Nanobody mutations at the surface of mimivirus protein R325

The target is R325, an uncharacterized protein from Acanthamoeba polyphaga mimivirus. The site on it brings together helices, strands and loops, and mixes aromatic, aliphatic and charged side chains.

Target sequence: SYVKSDITNKSYLVQNLPNKEEAAHILGIIDKRISILDDYLRENINKFTEYKPYIEQFNNRIKKLTLYENAPDGKYTSFTVDKGKEIALCLRSRKTGQIHDINLVMYVTLHELAHVACPETDHTELFKKIFIFLIKISIDLNIYKHIDYEADPAEYCGLVIDEDLLK

Starting binder, a nanobody of 119 residues: EVQLVESGGGLVQAGGSLRLFCAASGFTVSTSDVAWLRQAPGKRREWVALIESSGSTDYAKSVKDRFTISRDNAKNTVSLQMNSLKPEDTAIYFCAKATTGVLGTYDSWGQGTQVTVSS

Predicted structure:
């Protein structure tokens, strides 16, 4: 079902479950944080000359991004469609059924955004470099808080996130 | 450059069968997870079937026992055999390549092939 978020005044496609308003609210926060990141990168692109082509690709690809909640089925929980036209996010723990912590969802969002920015497929060295870059910028913007998942692994939609790329 | 091209879609009567093909280039189908997803009008893109690099397969509940995913390493293709088709199987079917690792995702998609099941 489509549910409106007070954060962005946009409606988001979420699972038709009792806490669908909370799911839409979380997507609204994520959507706003993506906008903050996009604006900052666009405004400051000349500070990051090494990353300029990736920032340009990112800016262009997410102009009309549609963000929605993914279904619970399958191995792959979150993904990008058409290189940034859509981002599907799993929002609900497969252990508890509850909406995941916003910071954990933001980590996964940054992972998908790194694929949007990266011209290469797979988890190449360039992908990792871009992902780390986006993480560091997001920490500086206070839209992500660093968690050492290697030391303190987290369950995300049935997956275990257990690495810390900043170490 | 990674590319996936779907084919084999069409119009079929309910209860019928159809076989879809995904031709891959720029990667080897036996070293990656490859999936089929589908999207009906006004609905989200829905996972259908997965074949892992190991050869293990998995299916969405809605298609289990009716659909079979397989691959042909010599032709670098992945196929989806769809039997006992129902009108609710009507959708655009997409082939996708997944990354591996801690947080995997679909990072490459084909343009899709239309499957229409008439009642």
């Amino acid at each position: 079902s489509y549910v409106k978020s007070d954060i962005t005044n946009k409606s988001y496609l979420v699972q038709n479950l009792p806490n669908k308003e909370e799911a839409a609210h979380i997507l609204g926060i994520i959507d706003k944080r993506i906008s903050i990141l996009d604006d900052y990168l666009r405004e400051n692109i000349n500070k990051f000359t090494e990353y300029k082509p990736y920032i340009e690709q990112f800016n262009n690809r997410i102009k009309k991004l549609t963000l929605y909640e993914n279904a619970p089925d399958g191995k792959y929980t979150s993904f990008t469609v058409d290189k940034g036209k859509e981002i599907a996010l799993c929002l609900r723990s497969r252990k508890t059924g509850q909406i995941h912590d916003i910071n954990l969802v933001m980590y996964v969002t940054l992972h998908e955004l790194a694929h949007v920015a990266c011209p290469e497929t797979d988890h190449t060295e360039l992908f990792k470099k871009i992902f780390i870059f986006l993480i560091k910028i997001s920490i500086d913007l206070n839209i992500y808080k660093h968690i050492d998942y290697e030391a303190d692994p987290a369950e995300y939609c049935g997956l275990v996130i257990d690495e810390d790329l900043l170490k | 450059e990674v590319q996936l091209v779907e084919s084999g879609g069409g119009l079929v009567q309910a209860g019928g069968s159809l076989r879809l093909f995904c031709a891959a280039s720029g990667f080897t189908v036996s070293t990656s997870d490859v999936a089929w997803l589908r999207q009906a009008p006004g609905k989200r893109r829905e996972w259908v079937a997965l074949i892992e690099s190991s050869g293990s397969t998995d299916y969405a509940k809605s298609v289990k026992d009716r659909f079979t995913i397989s691959r042909d390493n010599a032709k670098n293709t992945v196929s989806l055999q769809m039997n006992s088709l129902k009108p609710e199987d009507t959708a655009i079917y997409f082939c996708a390549k997944a990354t591996t690792g801690v947080l995997g995702t679909y990072d490459s998609w084909g343009q899709g092939t239309q499957v229409t099941v008439s009642s």

All structures and binding effects described here are computed, not measured. Residues are numbered sequentially along each chain, without an antibody numbering scheme. Every mutation is in the binder, whose three variable loops are CDR1, CDR2 and CDR3, and each trial is built on and compared with the best design so far.

Problem 1. What does G104P, in CDR3, do to the starting design?

Solution. It is predicted to impair binding. The glycine only grazes target Y76 and S78, while proline rests against Y76. Elsewhere, binder E52 loses its salt bridge to target K75, although binder T100 gains hydrogen bonds to target D122. Proline restricts the backbone, which may be awkward in the loop as it stands.

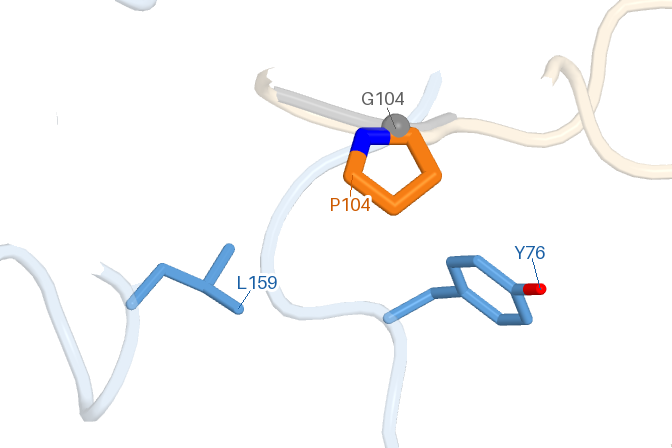
G104P near target Y76 and L159, with the old side chain in gray, the new one in orange and target residues in blue. Each close-up shows one of several predicted models, with close polar atoms joined by dashes; the discussion ignores those that don't recur across predictions.

Problem 2. How does L50M/K97L/T99S, spanning CDR2 and CDR3, fare?

Solution. The combination is predicted to be very harmful. Originally, binder L50 lies against target K75 and Y76, binder K97 forms a salt bridge with target D122, and binder T99 meets target D122 and H123. The mutant cannot be placed reliably on the target. Losing the charge pair is a plausible cause, but no mutation is tested alone.

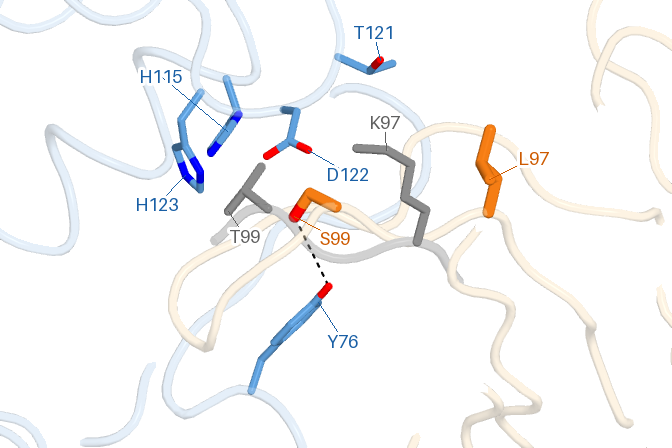
T99S and K97L beside target T121, D122 and H123.

Problem 3. What follows from G104P/T105S/D107S, all in CDR3?

Solution. Binding is predicted to be impaired. Proline again meets target Y76. Binder S105 keeps the hydrogen bonds to target S78 and E112 but loses threonine's contact with target F79 and H115. Binder S107 removes a negative charge near target D122, and its hydrogen bond goes to the backbone of target T121 instead of D122. Any relief of repulsion appears too small to offset the other changes.

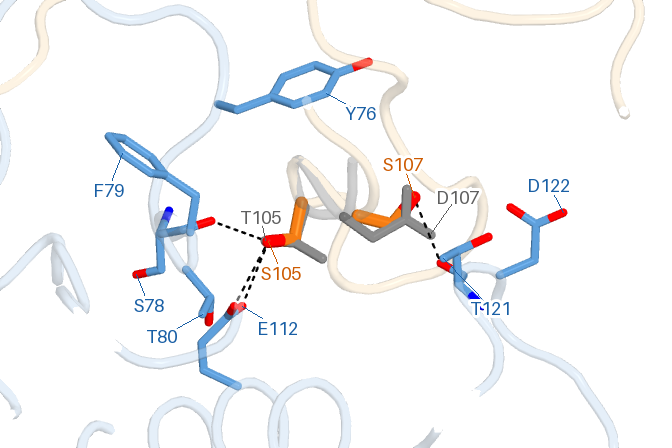
T105S and D107S among target S78, F79, E112, T121 and D122.

Problem 4. What happens with E52Y/T99Y/T105L, in CDR2 and CDR3?

Solution. These mutations are predicted to impair binding severely, and no dependable complex emerges. They remove the charge that pairs binder E52 with target K75, and the hydroxyl that links binder T105 to target S78 and E112. They also put a large ring beside target D122 and H123. Lost polar bonds, crowding or both could be responsible.

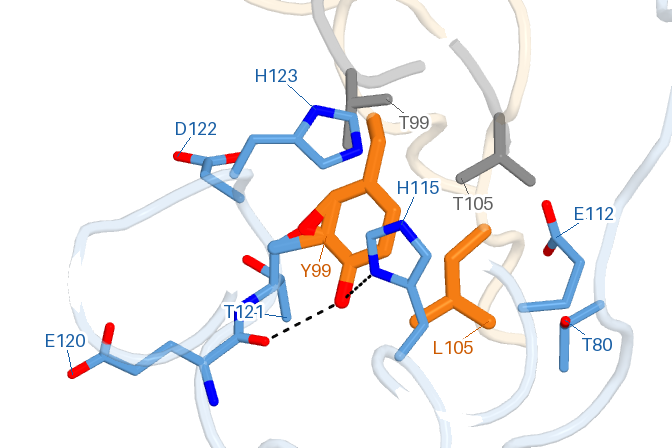
T99Y and T105L with target E112, H115, D122 and H123.

Problem 5. Does S108T, at the end of CDR3, make a difference?

Solution. It is predicted to be harmless but brings no gain, so it is not kept. Serine and threonine both merely brush target T121, which suggests that the added methyl group has little to interact with.

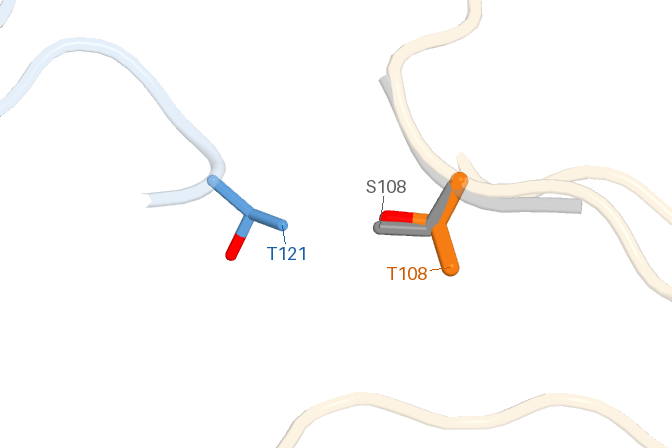
S108T next to target T121.

Problem 6. What is the effect of T100G in CDR3?

Solution. Predicted binding is essentially unchanged, and the starting design stays. Binder residue 100 hydrogen-bonds to target H123 through its backbone, so glycine can make the same bond without a side chain.

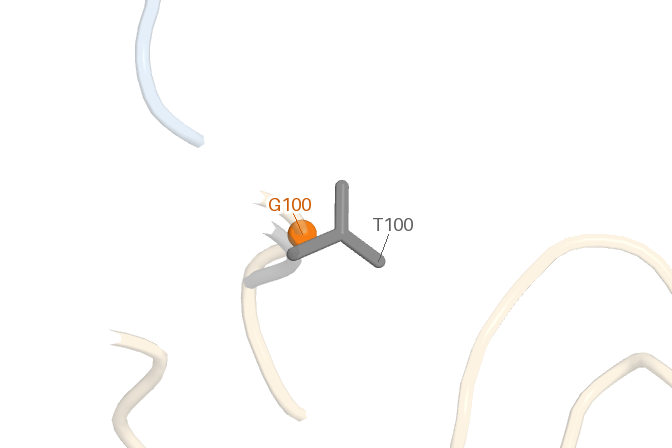
T100G, with no target residue close enough to be drawn.

Problem 7. How does the binder respond to V102T/G104L/D107S in CDR3?

Solution. The set is predicted to be harmful. Unlike glycine, binder L104 presses against target K75, Y76 and L159 and makes a backbone hydrogen bond with target T77. However, binder T102 remains as loosely engaged as valine, S107 lacks aspartate's bond to the backbone of target D122, and binder T100 loses its bond to target H123. New contact in one part of the loop may come at the expense of another.

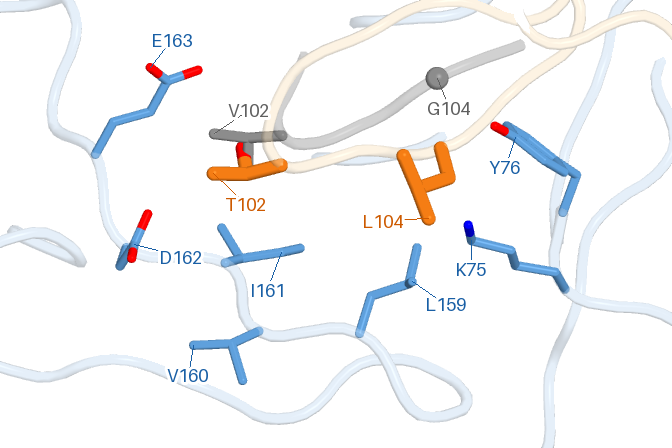
G104L and V102T near target K75, Y76, L159 and D162.

Problem 8. What comes of E52Y/T105R/Y106L, in CDR2 and CDR3?

Solution. Binding is predicted to be greatly impaired, with no trustworthy bound arrangement. Beforehand, binder E52 pairs with target K75, binder T105 sits among target S78, F79, E112 and H115, and binder Y106 lies against target Y76 and F79. Arginine may be too long for threonine's place, and leucine may replace the ring poorly, but the effects cannot be separated.

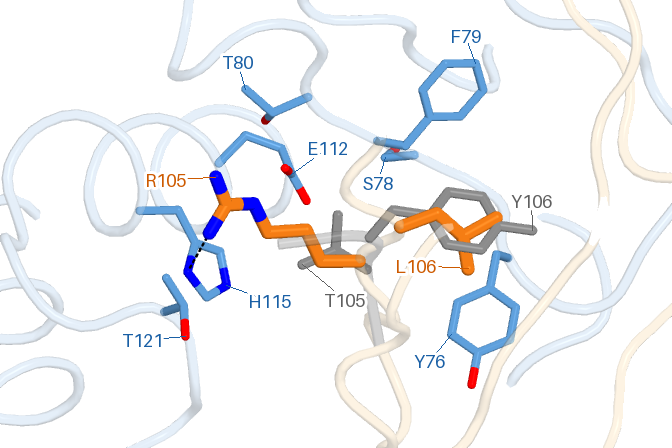
T105R and Y106L with target Y76, F79, E112 and H115.

Problem 9. What does T105S do by itself in CDR3?

Solution. It is predicted to be slightly harmful. Serine preserves the hydrogen bonds to target E112 and the backbone of target S78, but no longer nestles against target F79 and H115. The hydroxyl thus seems to do the polar work, while threonine's methyl group adds a little packing.

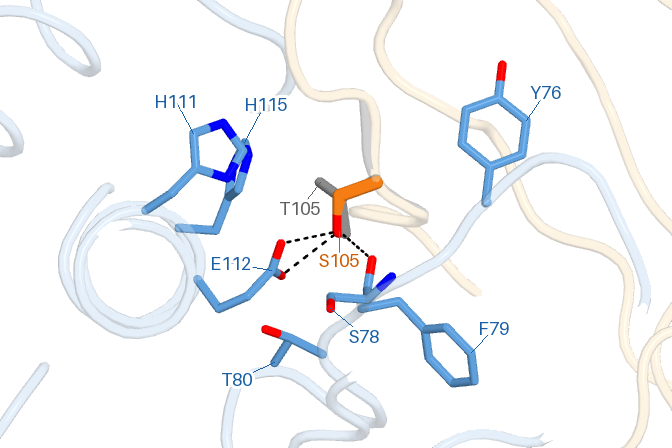
T105S among target S78, F79, E112 and H115.

Problem 10. How does G104W, in CDR3, turn out?

Solution. Tryptophan is predicted to be very harmful. Glycine sits just within reach of target Y76 and S78, and its replacement leaves the binder without a reliable placement. The bulky ring system may not fit between loop and target, though there are no new contacts to confirm this.

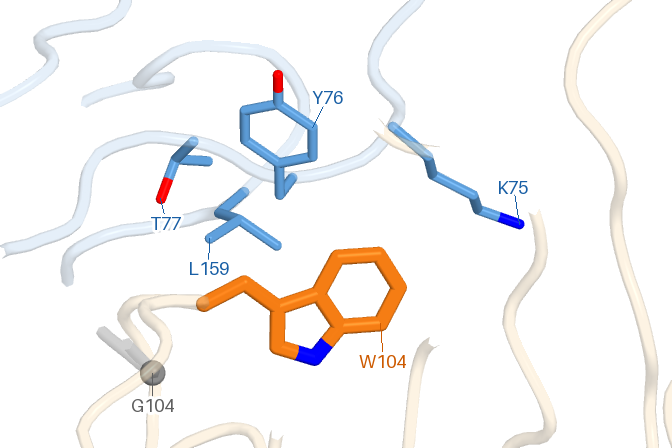
G104W beside target K75, Y76, T77 and L159.

Problem 11. What results from S54D/A98G/T100G, in CDR2 and CDR3?

Solution. The trio is predicted to improve binding and becomes the best design so far. Binder residue 54 has no lasting target contact before or after. Binder G98 largely gives up alanine's contact with target Y76, while the backbone hydrogen bond of binder residue 100 moves from target H123 to Y76. Two glycines may let CDR3 settle differently. T100G alone is neutral in trial 6, so the gain seems to need at least one of the other mutations.

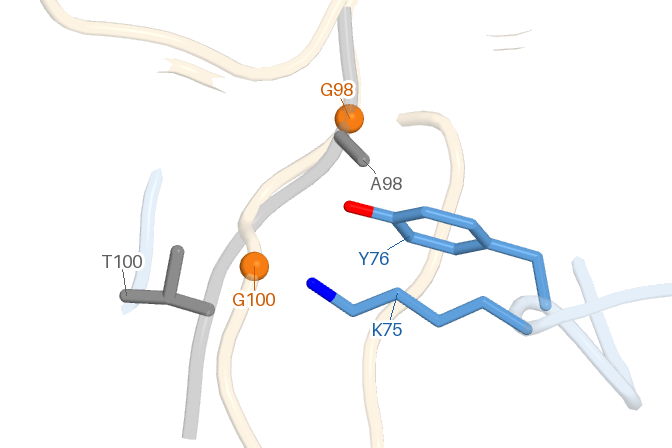
T100G and A98G near target K75 and Y76.

Problem 12. What does G101W, in CDR3, do to this design?

Solution. It is predicted to impair binding. Tryptophan leans on target K75, which glycine scarcely reaches, and binder R45 gains a salt bridge to target D82, while binder V2 parts from target T121. These contacts do not readily explain the decline. The loop may need glycine's backbone freedom here.

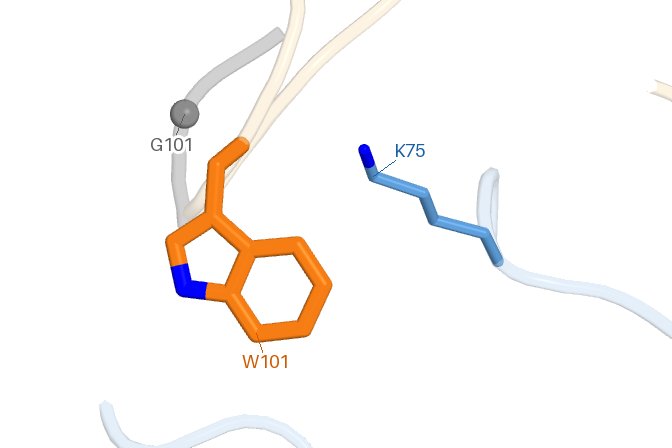
G101W next to target K75.

Problem 13. How does G104P fare in the CDR3 of the design carrying S54D/A98G/T100G?

Solution. Here it is predicted to be slightly helpful, and it is carried forward. Replacing glycine's faint contacts, the proline ring lies against both target Y76 and L159. Binder L103 reaches target I161 and binder T105 regains a hydrogen bond to target S78, although binder D33 loses its salt bridge to target K75. Since the same mutation is unfavorable in trial 1, the new glycines nearby may help the loop accommodate it.

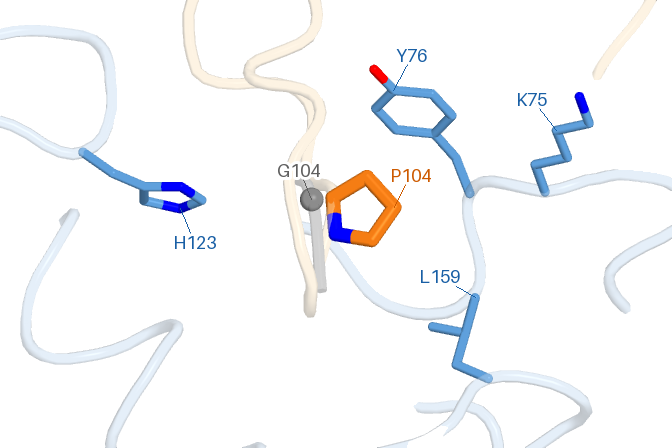
G104P with target K75, Y76, H123 and L159.

Problem 14. What is the effect of D33T in CDR1?

Solution. The mutation is predicted to be harmful. Aspartate both touches target Y76 and hydrogen-bonds to it, whereas threonine only touches it. Binder L50 also loses contact with that tyrosine, and binder E52 loses its salt bridge to target K75. The carboxylate probably helps align this target loop with the binder.

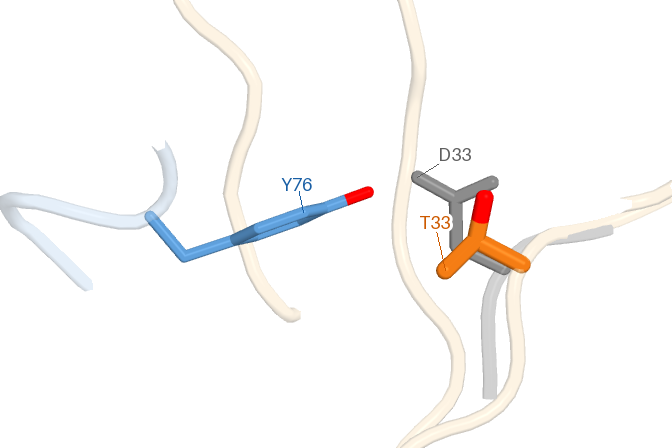
D33T beside target Y76.

Problem 15. What happens with Y106N in CDR3?

Solution. It is predicted to impair binding sharply. Tyrosine spans target Y76 and F79, but the smaller, polar asparagine reaches only Y76. Binder L103 also slips away from target Y107 and I161. As a single mutation, this is good evidence that a broad ring suits the space beside these two aromatic target residues.

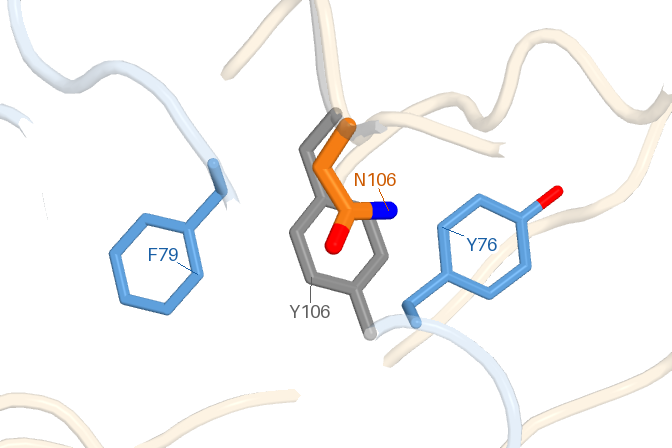
Y106N with target Y76 and F79.

Problem 16. How does G100T/V102T/T105S, in CDR3, compare with the best design so far?

Solution. It is predicted to be neutral and is not adopted. The backbone bond of binder residue 100 returns from target Y76 to H123, and binder T102 sits closer to target I161 than valine does. Binder S105 holds on to target E112 but lets go of S78 and H115. Small gains and losses may cancel.

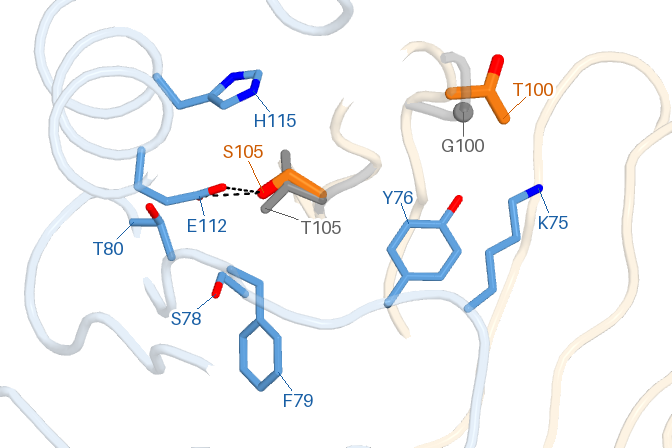
T105S and G100T near target Y76, S78, E112 and H115.

Problem 17. What does E52Y do alone in CDR2?

Solution. The swap is predicted to be harmless, without a benefit, so glutamate stays. Its salt bridge to target K75 gives way to a tyrosine lying against the same lysine, apparently an even trade. This hints that the other mutations matter more in trials 4 and 8, although those begin from a different design.

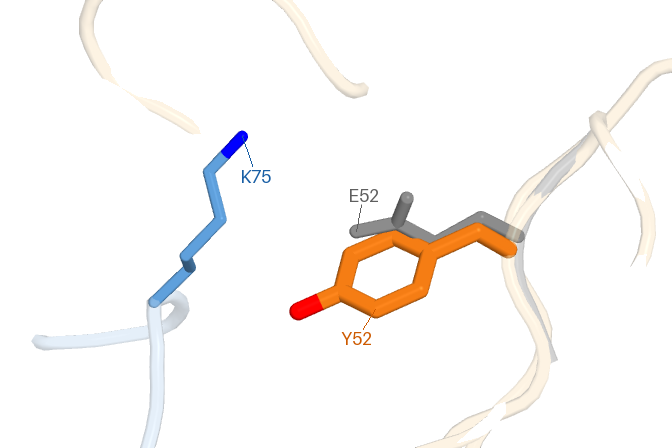
E52Y beside target K75.

Problem 18. What follows from G100T, which restores the original CDR3 residue?

Solution. Predicted binding stays about level, and glycine is retained. The backbone hydrogen bond switches from target Y76 to H123, and binder D33 recovers its salt bridge to target K75. Together with trial 6, this suggests that either residue serves at a position that bonds through its backbone.

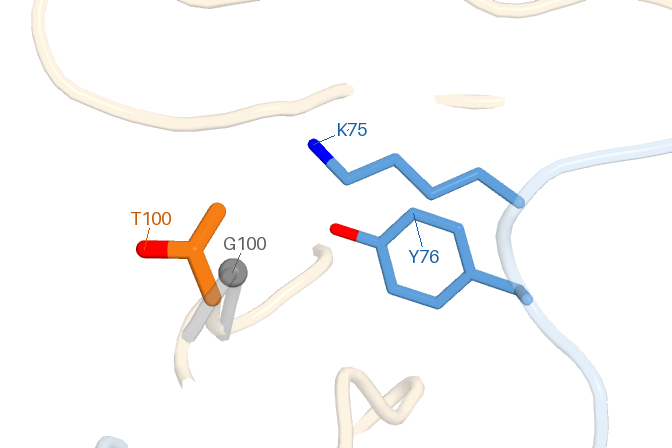
G100T near target K75 and Y76.

Problem 19. How does V102R, in CDR3, affect the design?

Solution. It is predicted to improve binding slightly and is kept. Valine only skims the target stretch from L159 to D162, whereas the long, positive arginine forms a salt bridge with target D162. Binder L103 loses contact with target Y107 and I161, which may limit the gain.

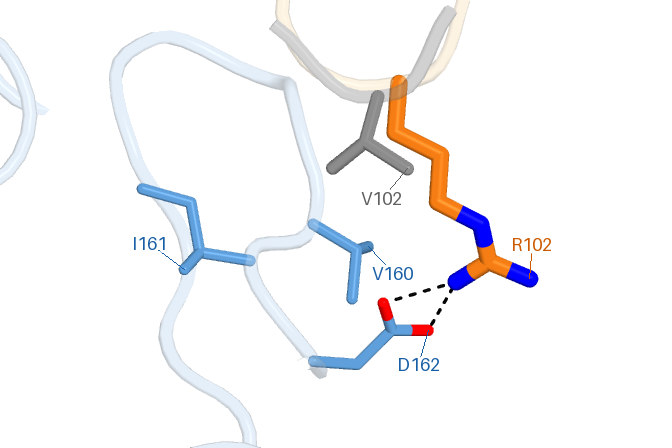
V102R with target V160, I161 and D162.

The best design overall carries S54D/A98G/T100G/V102R/G104P. It is predicted to bind far better than the starting nanobody, and its interface is modelled with confidence.

Final sequence: EVQLVESGGGLVQAGGSLRLFCAASGFTVSTSDVAWLRQAPGKRREWVALIESDGSTDYAKSVKDRFTISRDNAKNTVSLQMNSLKPEDTAIYFCAKGTGGRLPTYDSWGQGTQVTVSS

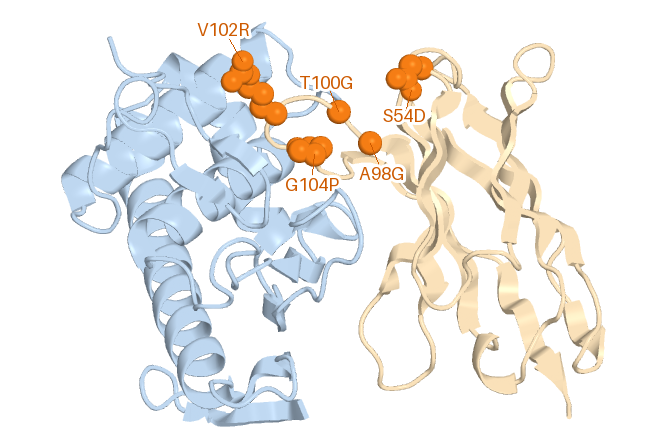
The whole final complex, with the target in pale blue, the binder in pale orange and side chains that differ from the start as orange spheres.

The predictions favor a binder that covers target Y76 and F79. An aromatic residue at binder position 106 reaches both, and aspartate at binder position 33 adds a hydrogen bond to target Y76. Binder position 105 suits threonine, compact and able to bond to target S78 and E112. Binder L103 lies against target V108, H111 and Y156, and the framework residues W47 and W109 extend the binder's footprint, though none of these is varied. The salt bridge from binder K97 to target D122 looks worth keeping, but is removed only alongside other mutations.

Smaller predicted gains come from arginine at binder position 102, facing target D162, and from proline at binder position 104 once S54D/A98G/T100G is present. Binder positions 52, 100 and 108 tolerate the single substitutions tried. The predictions argue against tryptophan at binder positions 101 and 104, against losing the ring at 106 or the carboxylate at 33, and, less certainly, against large side chains at 105.